Substitutions in a nanobody against a LysM domain protein

The target is the LysM peptidoglycan-binding domain-containing protein from a Clostridiales bacterium.

Target sequence, possibly one domain of the protein: MLEKRSAKFHRVEKGQTLADIAAYYSTSVYLLVKENGLKCPIFVGQVLIVPKERGNLYVVKEGDTKTLLCGSAERYEKLNGKSFYIGMRVLLQ

Starting nanobody, numbered sequentially and not by an antibody scheme: QVQLVESGGGLVQAGGSLRLSCAASGSISSINVMGWYRQAPGKQRELVAAIASTGTTDYADSVKGRFTISRDNAKNTVYLQMNSLKPGDTAVYYCNLLVRSSGRGYNYWGQGTQVTVSS

In silico complex, binder last:
Amino acid sequence: MLEKRSAKFHRVEKGQTLADIAAYYSTSVYLLVKENGLKCPIFVGQVLIVPKERGNLYVVKEGDTKTLLCGSAERYEKLNGKSFYIGMRVLLQ
Amino acid sequence: QVQLVESGGGLVQAGGSLRLSCAASGSISSINVMGWYRQAPGKQRELVAAIASTGTTDYADSVKGRFTISRDNAKNTVYLQMNSLKPGDTAVYYCNLLVRSSGRGYNYWGQGTQVTVSS
Repeated sequence: MLEKRSAKFHRVEKGQTLADIAAYYSTSVYLLVKENGLKCPIFVGQVLIVPKERGNLYVVKEGDTKTLLCGSAERYEKLNGKSFYIGMRVLLQ
Repeated sequence: QVQLVESGGGLVQAGGSLRLSCAASGSISSINVMGWYRQAPGKQRELVAAIASTGTTDYADSVKGRFTISRDNAKNTVYLQMNSLKPGDTAVYYCNLLVRSSGRGYNYWGQGTQVTVSS
């Protein structure tokens, strides 16, 4: 259902990780953590705000840079934070 | 810094009612979710009810039809009306405030208020 993916709030379901939730809403784990002030592991039933920034998710490959993917390191970091490594799933916008 | 103060807990007989209140002090943005979670001894914390600044509510299945969450935005206060209480509702009830401001989220928890339902 495309309507669920446009939701503003998400209730954590059994077995979901932050990565699962971020992937479902086409956003980054960084934004999900940042916009919810998450400092502890999520738990079943916890209500989260879904980030407004959504787009294409991409897995970093050898030779990629923040600038090549997002136009600048600043734009990359606004969406994904400072972490960057091969195999990382990142939000492109 | 925001502080949350719960009140309204106590001891009540099964079938009775209680009304919980949680007042948030400090600056609150317009984007927020307030709610109640509970934890009984030996059990994991669980959602009871949540209400977003938009008015959208969410309830645990176990309390639907018996509990009503509401909020007074002018006072930054959330209420939980608990009717038809059962011994299984016995727990510490925690108020939660999730605020998003300028792309950053802040998650606040109260100290908890005890609700005890006797048979």

All structures and binding effects described here are predicted by computation, not measured in a laboratory.

The first mutant changes the nanobody by Ile31→Phe in CDR1 and Gly105→Trp and Asn107→Asp in CDR3. In the parent sequence, Ile31 grazes target Ile49, Gly105 forms backbone hydrogen bonds with target Lys34 and Gly37, and Asn107 bonds to the backbone of target Asn36. Computed binding goes down sharply, and no reliable complex emerges. Tryptophan may not fit where two backbones meet, and aspartate lacks asparagine's side-chain hydrogen bond donor.

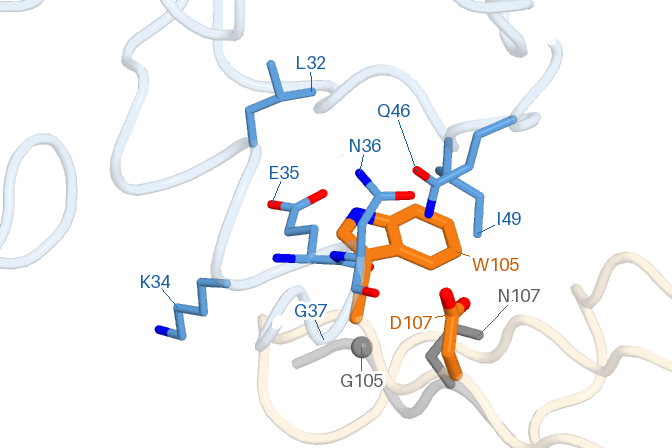
Gly105→Trp and Asn107→Asp are overlaid on the parent's pose near target Lys34, Asn36 and Gly37, with old side chains gray, new ones orange and target residues blue. The close-ups each come from a single predicted structure, whose polar contacts are dashed; a bond that most other predictions lack is treated as absent in the text.

The next mutant combines Asp58→Asn in CDR2 with Arg104→Gln and Gly105→Val. Asp58 forms a salt bridge with target Arg11, while Arg104, beside the hydrogen-bonded glycine, brushes target Lys34 and Glu35. The set is predicted to weaken binding greatly, leaving the nanobody's placement uncertain. Neutral asparagine cannot keep the salt bridge, and branched valine may distort the loop.

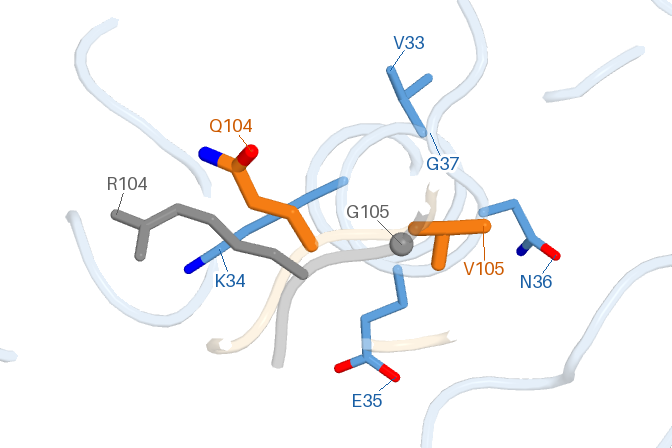
Gly105→Val and Arg104→Gln are overlaid on the parent's pose beside target Lys34, Glu35 and Gly37.

Asp58→Ser, Arg104→Gln and Gly105→Arg alter the same salt bridge, light contact and backbone pairing. This combination is computed to be highly unfavorable and yields no dependable structure. As before, both the acid and the glycine are gone, so either loss could be responsible.

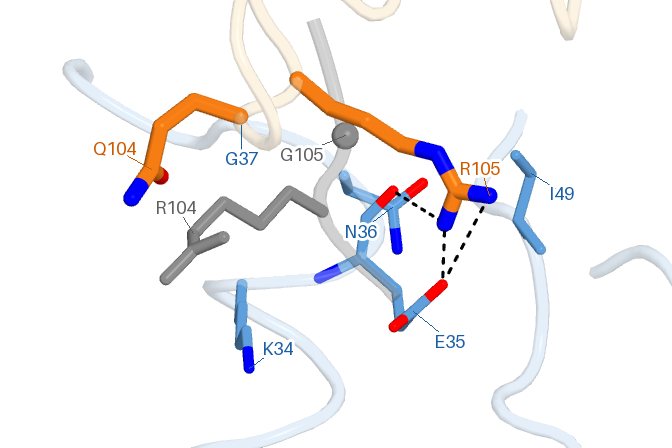
Gly105→Arg and Arg104→Gln are shown with target Lys34, Glu35 and Gly37.

Another mutant carries Asn32→Leu, Ala52→Leu and Leu98→Ile, one in each CDR. Asn32 has no lasting contact, Ala52 rests against target Phe9, and Leu98 lies against target Asn36, Leu48 and Ile49. Computed binding goes up, and this becomes the parent sequence.

Leu32 now reaches target Ile49, Leu52 stays on target Phe9, and Ile98 retains only target Ile49. Elsewhere, nanobody Asn107 settles against target Gly37, while nanobody Arg100 loses its packing with target Glu35 and Ile49. Better coverage of the target's hydrophobic side chains plausibly explains the gain, though no single substitution can be credited.

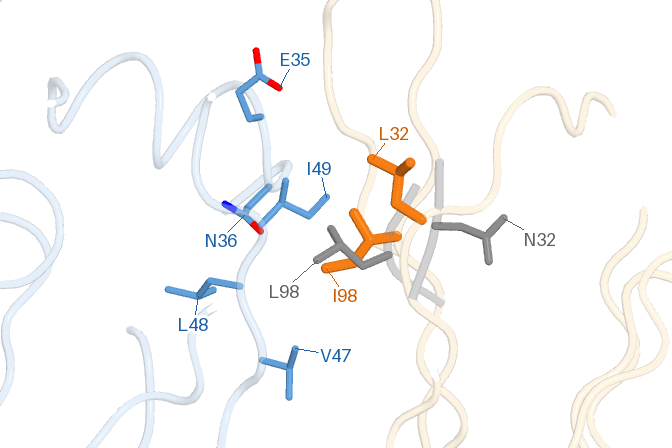
Leu98→Ile and Asn32→Leu are shown with target Asn36, Leu48 and Ile49.

On this parent come Ala50→Phe, Leu52→Met and Arg100→Asn. Ala50 just reaches target Val47, Leu52 contacts target Phe9, and Arg100 pairs with the charge of target Glu35. The substitutions are predicted to impair binding severely, with no clear binding orientation. Phenylalanine may overfill the space around alanine, and asparagine gives up a salt bridge.

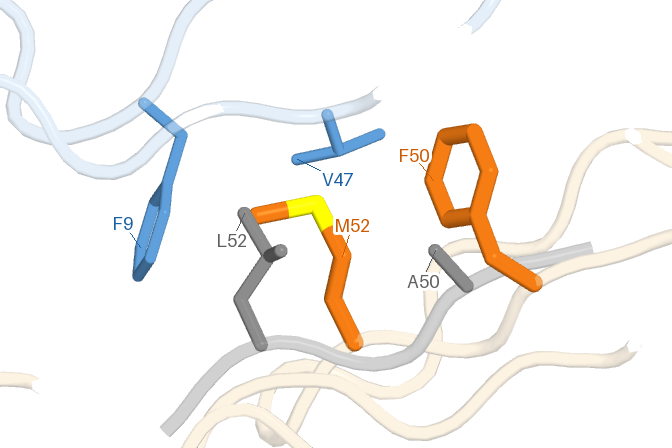
Leu52→Met and Ala50→Phe are shown with target Phe9 and Val47.

Ser53→Asp, Asp58→Tyr and Tyr59→His all fall in CDR2. Ser53 skims target Phe9, Asp58 packs and pairs with target Arg11, and Tyr59 lightly touches that arginine. Computed binding drops steeply, and the complex cannot be modelled reliably. Replacing the acid opposite a positive charge with a bulky neutral ring is a likely contributor.

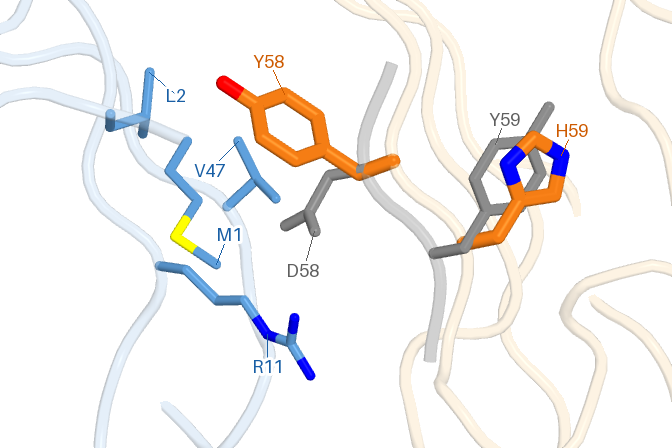
Asp58→Tyr and Tyr59→His are shown with target Arg11 and Val47.

The next mutant pairs Val33→Ser with Gly103→Leu. Val33 sits against target Phe9 and Ile49, whereas Gly103 has only a glancing contact with target Lys34. The pair is computed to be strongly unfavorable, with no settled placement. Small, polar serine probably suits those hydrophobic partners poorly, although losing glycine's flexibility could also disturb CDR3.

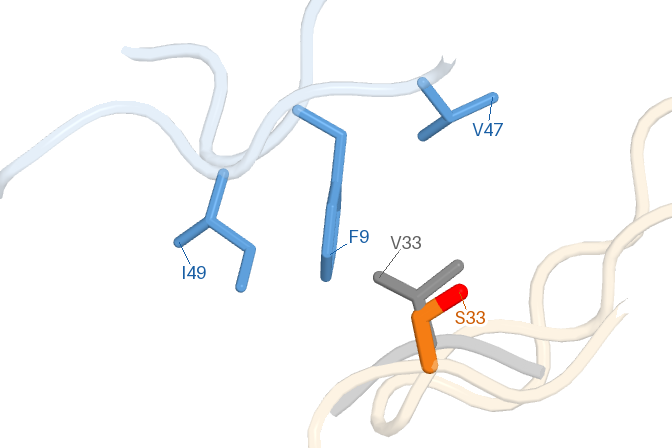
Val33→Ser is shown with target Phe9, Val47 and Ile49.

Gly105→Ser and Asn107→Arg replace residues that hydrogen-bond to the target backbone at Lys34 and Asn36, respectively. Together they are predicted to weaken binding greatly, and no trustworthy contacts can be assigned. Both side chains grow, which may push this stretch of CDR3 away from its partners.

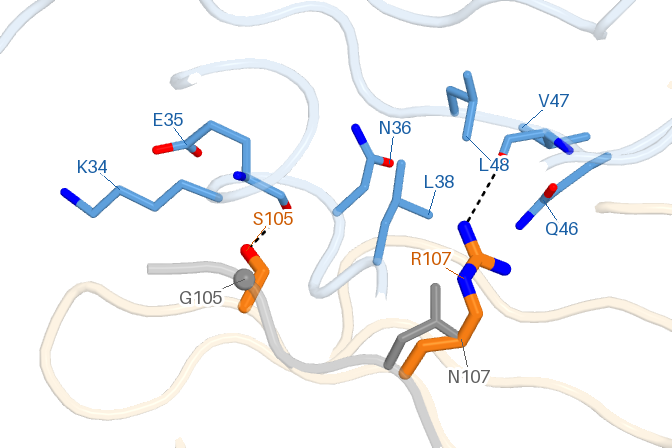
Asn107→Arg and Gly105→Ser are shown with target Lys34, Glu35 and Asn36.

Next are Tyr59→Phe, Ile98→Tyr and Gly105→Asn. Tyr59 grazes target Arg11, Ile98 presses on target Ile49, and Gly105 bonds to the backbone of target Lys34. Computed binding goes far down, without a credible complex. A large ring at position 98 may crowd the interface, and the glycine is again missing.

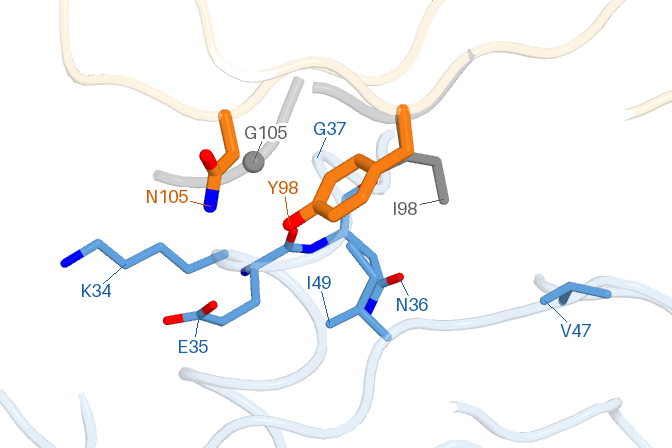
Ile98→Tyr and Gly105→Asn are overlaid on the parent's pose near target Lys34, Asn36 and Ile49.

Arg100→Lys and Arg104→Gln change two CDR3 arginines, the first salt-bridged to target Glu35 and the second lying against target Lys34. The mutant is predicted to improve binding and becomes the parent sequence.

Lys100 keeps the salt bridge and also packs against target Glu35, while Gln104 hydrogen-bonds to the backbone of target Lys34. These contacts may help, as may removing a positive charge beside a lysine. Gln104 also appeared in two unfavorable mutants, which suggests that their other substitutions caused those losses.

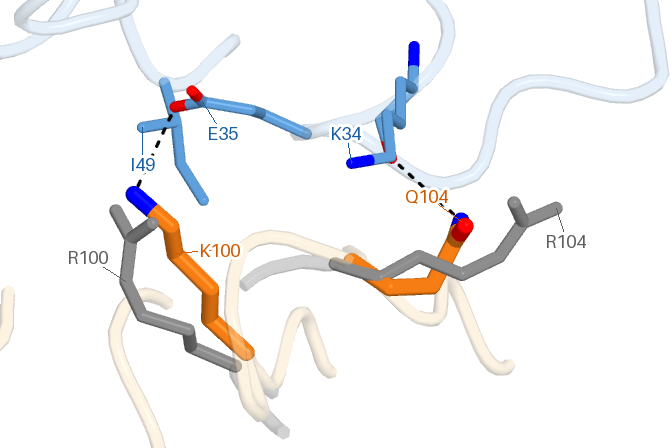
Arg100→Lys and Arg104→Gln are shown with target Lys34 and Glu35.

The following mutant introduces Leu52→Tyr and Tyr106→Asp. Leu52 leans on target Phe9, and Tyr106 makes marginal contact with target Gly37. The change is computed to be very unfavorable, and the binding geometry becomes uncertain. Tyrosine may be too bulky at position 52, or the ring at 106 may support the shape of CDR3.

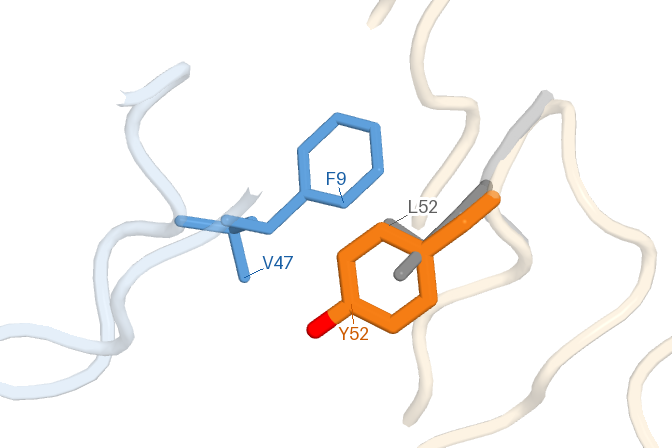
Leu52→Tyr is shown with target Phe9 and Val47.

Leu52→Ala and Ile98→Gln replace the side chains that meet target Phe9 and Ile49, respectively. They are predicted to impair binding heavily, giving no convincing complex. Both reduce hydrophobic surface. Because the starting design accommodates Ala52, polar Gln98 is the stronger suspect, but its effect is not isolated.

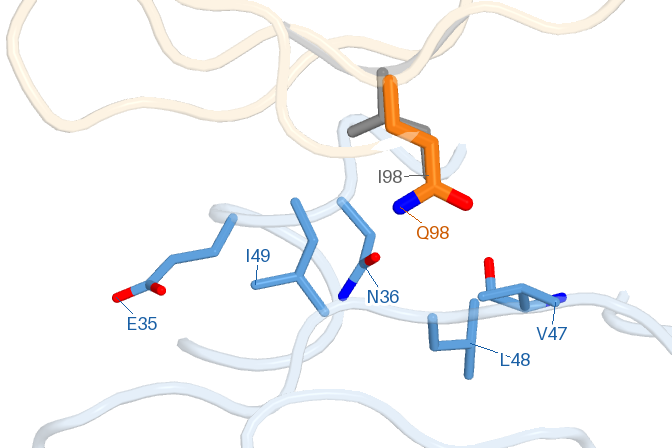
Ile98→Gln is overlaid on the parent's pose near target Asn36, Leu48 and Ile49.

Another mutant has Tyr59→Leu, Ser101→Leu and Ser102→Arg. Tyr59 brushes target Arg11, and neither serine has a consistent partner. Computed binding is essentially unchanged, so the parent sequence stays. Leu59 makes a backbone hydrogen bond to target Arg11, while Leu101 and Arg102 find no steady contact, which probably explains why such different side chains are tolerated there.

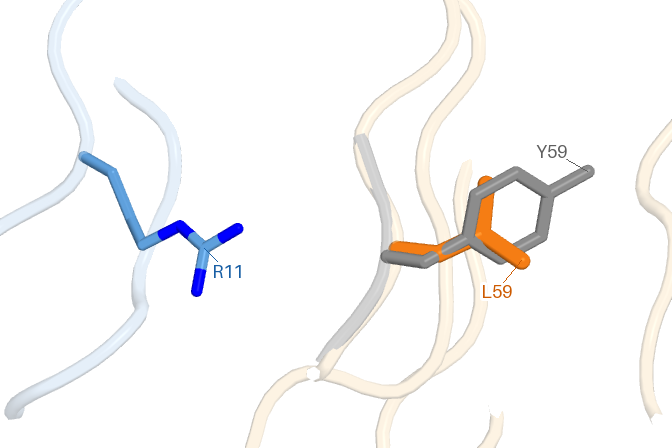
Tyr59→Leu is shown with target Arg11.

Leu32→Arg, Leu52→Met and Lys100→His come next. Leu32 contacts target Ile49, Leu52 contacts target Phe9, and Lys100 holds the salt bridge to target Glu35. The combination is predicted to strengthen binding and is carried forward as the parent sequence.

Arg32 still lies against target Ile49, presumably through its hydrocarbon stem, and Met52 remains on target Phe9. His100 trades the salt bridge for a hydrogen bond to the backbone of target Glu35 and packing with target Ile49. Nanobody Val33 and Ile98 also pick up contacts with target Ile49 and Asn36, respectively. A closer fit seems to outweigh the lost charge pair.

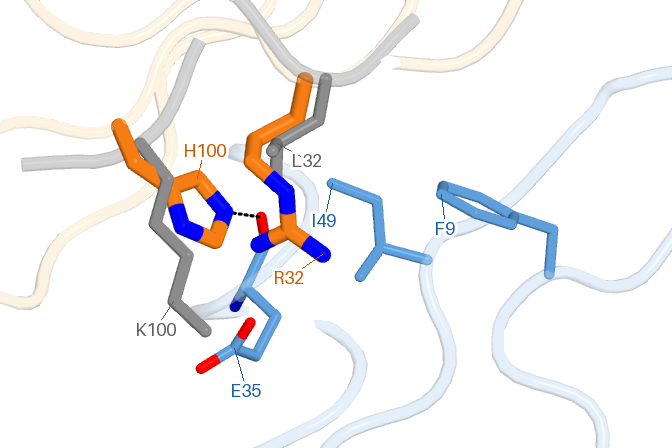
Lys100→His and Leu32→Arg are shown with target Phe9, Glu35 and Ile49.

Tyr59→Arg, Gly105→Ser and Tyr106→Arg are then made together. The tyrosines lightly touch target Arg11 and Gly37, respectively, and Gly105 pairs with the backbone of target Lys34. Computed binding goes down.

Arg59 remains peripheral. Ser105 packs against target Glu35 and bonds to its backbone, and nanobody Arg32 gains a salt bridge to the same residue. However, nanobody His100 loses both its hydrogen bond and its packing, Gln104 loses its hydrogen bond, and Arg106 sits near the like charge of target Lys39. Loop rearrangement and repulsion probably cost more than the new contacts return.

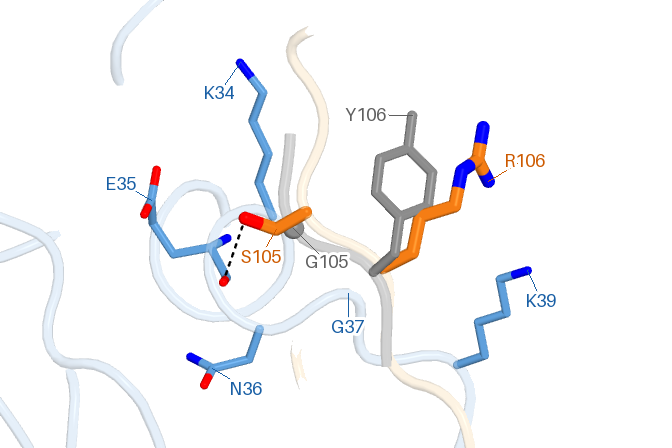
Gly105→Ser and Tyr106→Arg are shown with target Lys34, Glu35 and Lys39.

Met52→Leu, Ile98→Leu and Gln104→Arg each restore an earlier residue. Met52 touches target Phe9, Ile98 touches target Asn36 and Ile49, and Gln104 bonds to the backbone of target Lys34. The mutant is computed to be strongly unfavorable.

Both leucines keep the same partners, Arg104 packs against target Lys34 without the hydrogen bond, and nanobody Gly105 gains a backbone bond with target Gly37. The lost bond and returning positive charge may matter, but the contacts do not explain so large a drop.

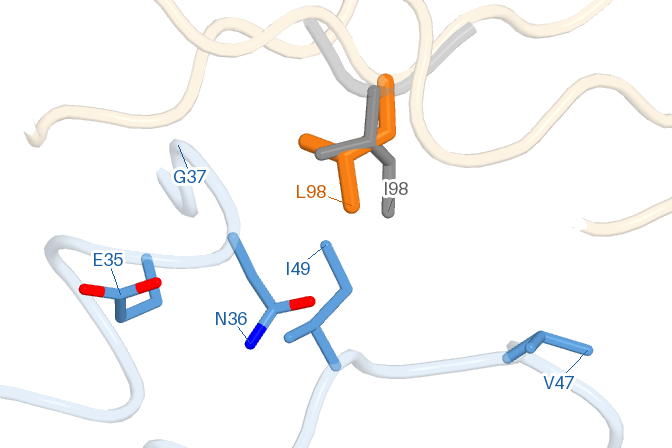
Ile98→Leu is shown with target Asn36 and Ile49.

A further mutant combines Thr54→Trp, Asp58→Thr and Gly105→Asp. Thr54 skims target Lys8 and Phe9, Asp58 pairs with target Arg11, and Gly105 bonds to the backbone of target Lys34. The set is predicted to weaken binding drastically, with no reliable placement. Losing the acid and the glycine is again a plausible cause, and the bulky tryptophan may contribute.

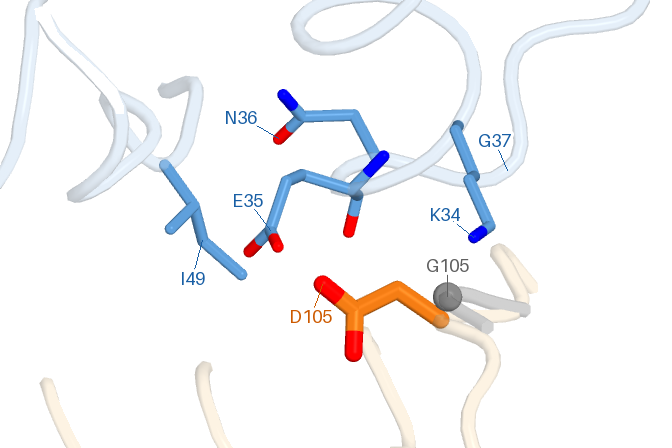
Gly105→Asp is overlaid on the parent's pose near target Lys34, Glu35 and Gly37.

The best design overall carries Asn32→Arg, Ala52→Met, Leu98→Ile, Arg100→His and Arg104→Gln. Its computed binding is far better than that of the starting nanobody, and its interface is predicted with confidence.

Final sequence: QVQLVESGGGLVQAGGSLRLSCAASGSISSIRVMGWYRQAPGKQRELVAAIMSTGTTDYADSVKGRFTISRDNAKNTVYLQMNSLKPGDTAVYYCNLIVHSSGQGYNYWGQGTQVTVSS

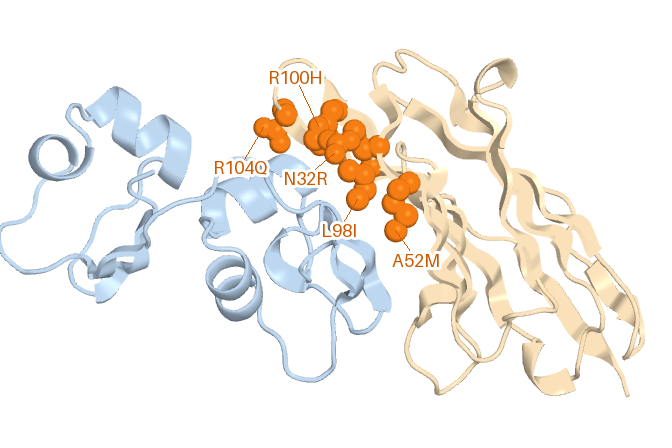
The whole final complex is shown with the target pale blue, the nanobody pale orange and the side chains that differ from the start as orange spheres.

The predictions favor a binder that covers target Phe9 and Ile49 with nonpolar surface, supplied here by Val33, Met52 and Ile98, with further packing from Arg32 and His100. They also favor hydrogen bonds along the target backbone from Lys34 to Asn36, made by the binder's polar His100, Gln104 and Asn107 and by the backbone of Gly105. An acid at binder position 58 complements target Arg11. The nanobody framework contributes too, although it is never varied: Tyr37, Arg45 and Trp109 gather around target Phe43, and Leu47 meets target Arg11, Gly45 and Val47.

The predictions argue against replacing binder Gly105 or Asp58, since every mutant that does so fares worse. They also discourage aromatic rings at binder positions 50, 52 and 98, polar residues at 33 and 98, charged replacements for Asn107, and positive charges close to target Lys34 or Lys39. Binder positions 59, 101 and 102 appear more permissive. Because the substitutions always come in groups, each of these preferences remains an inference from combined effects.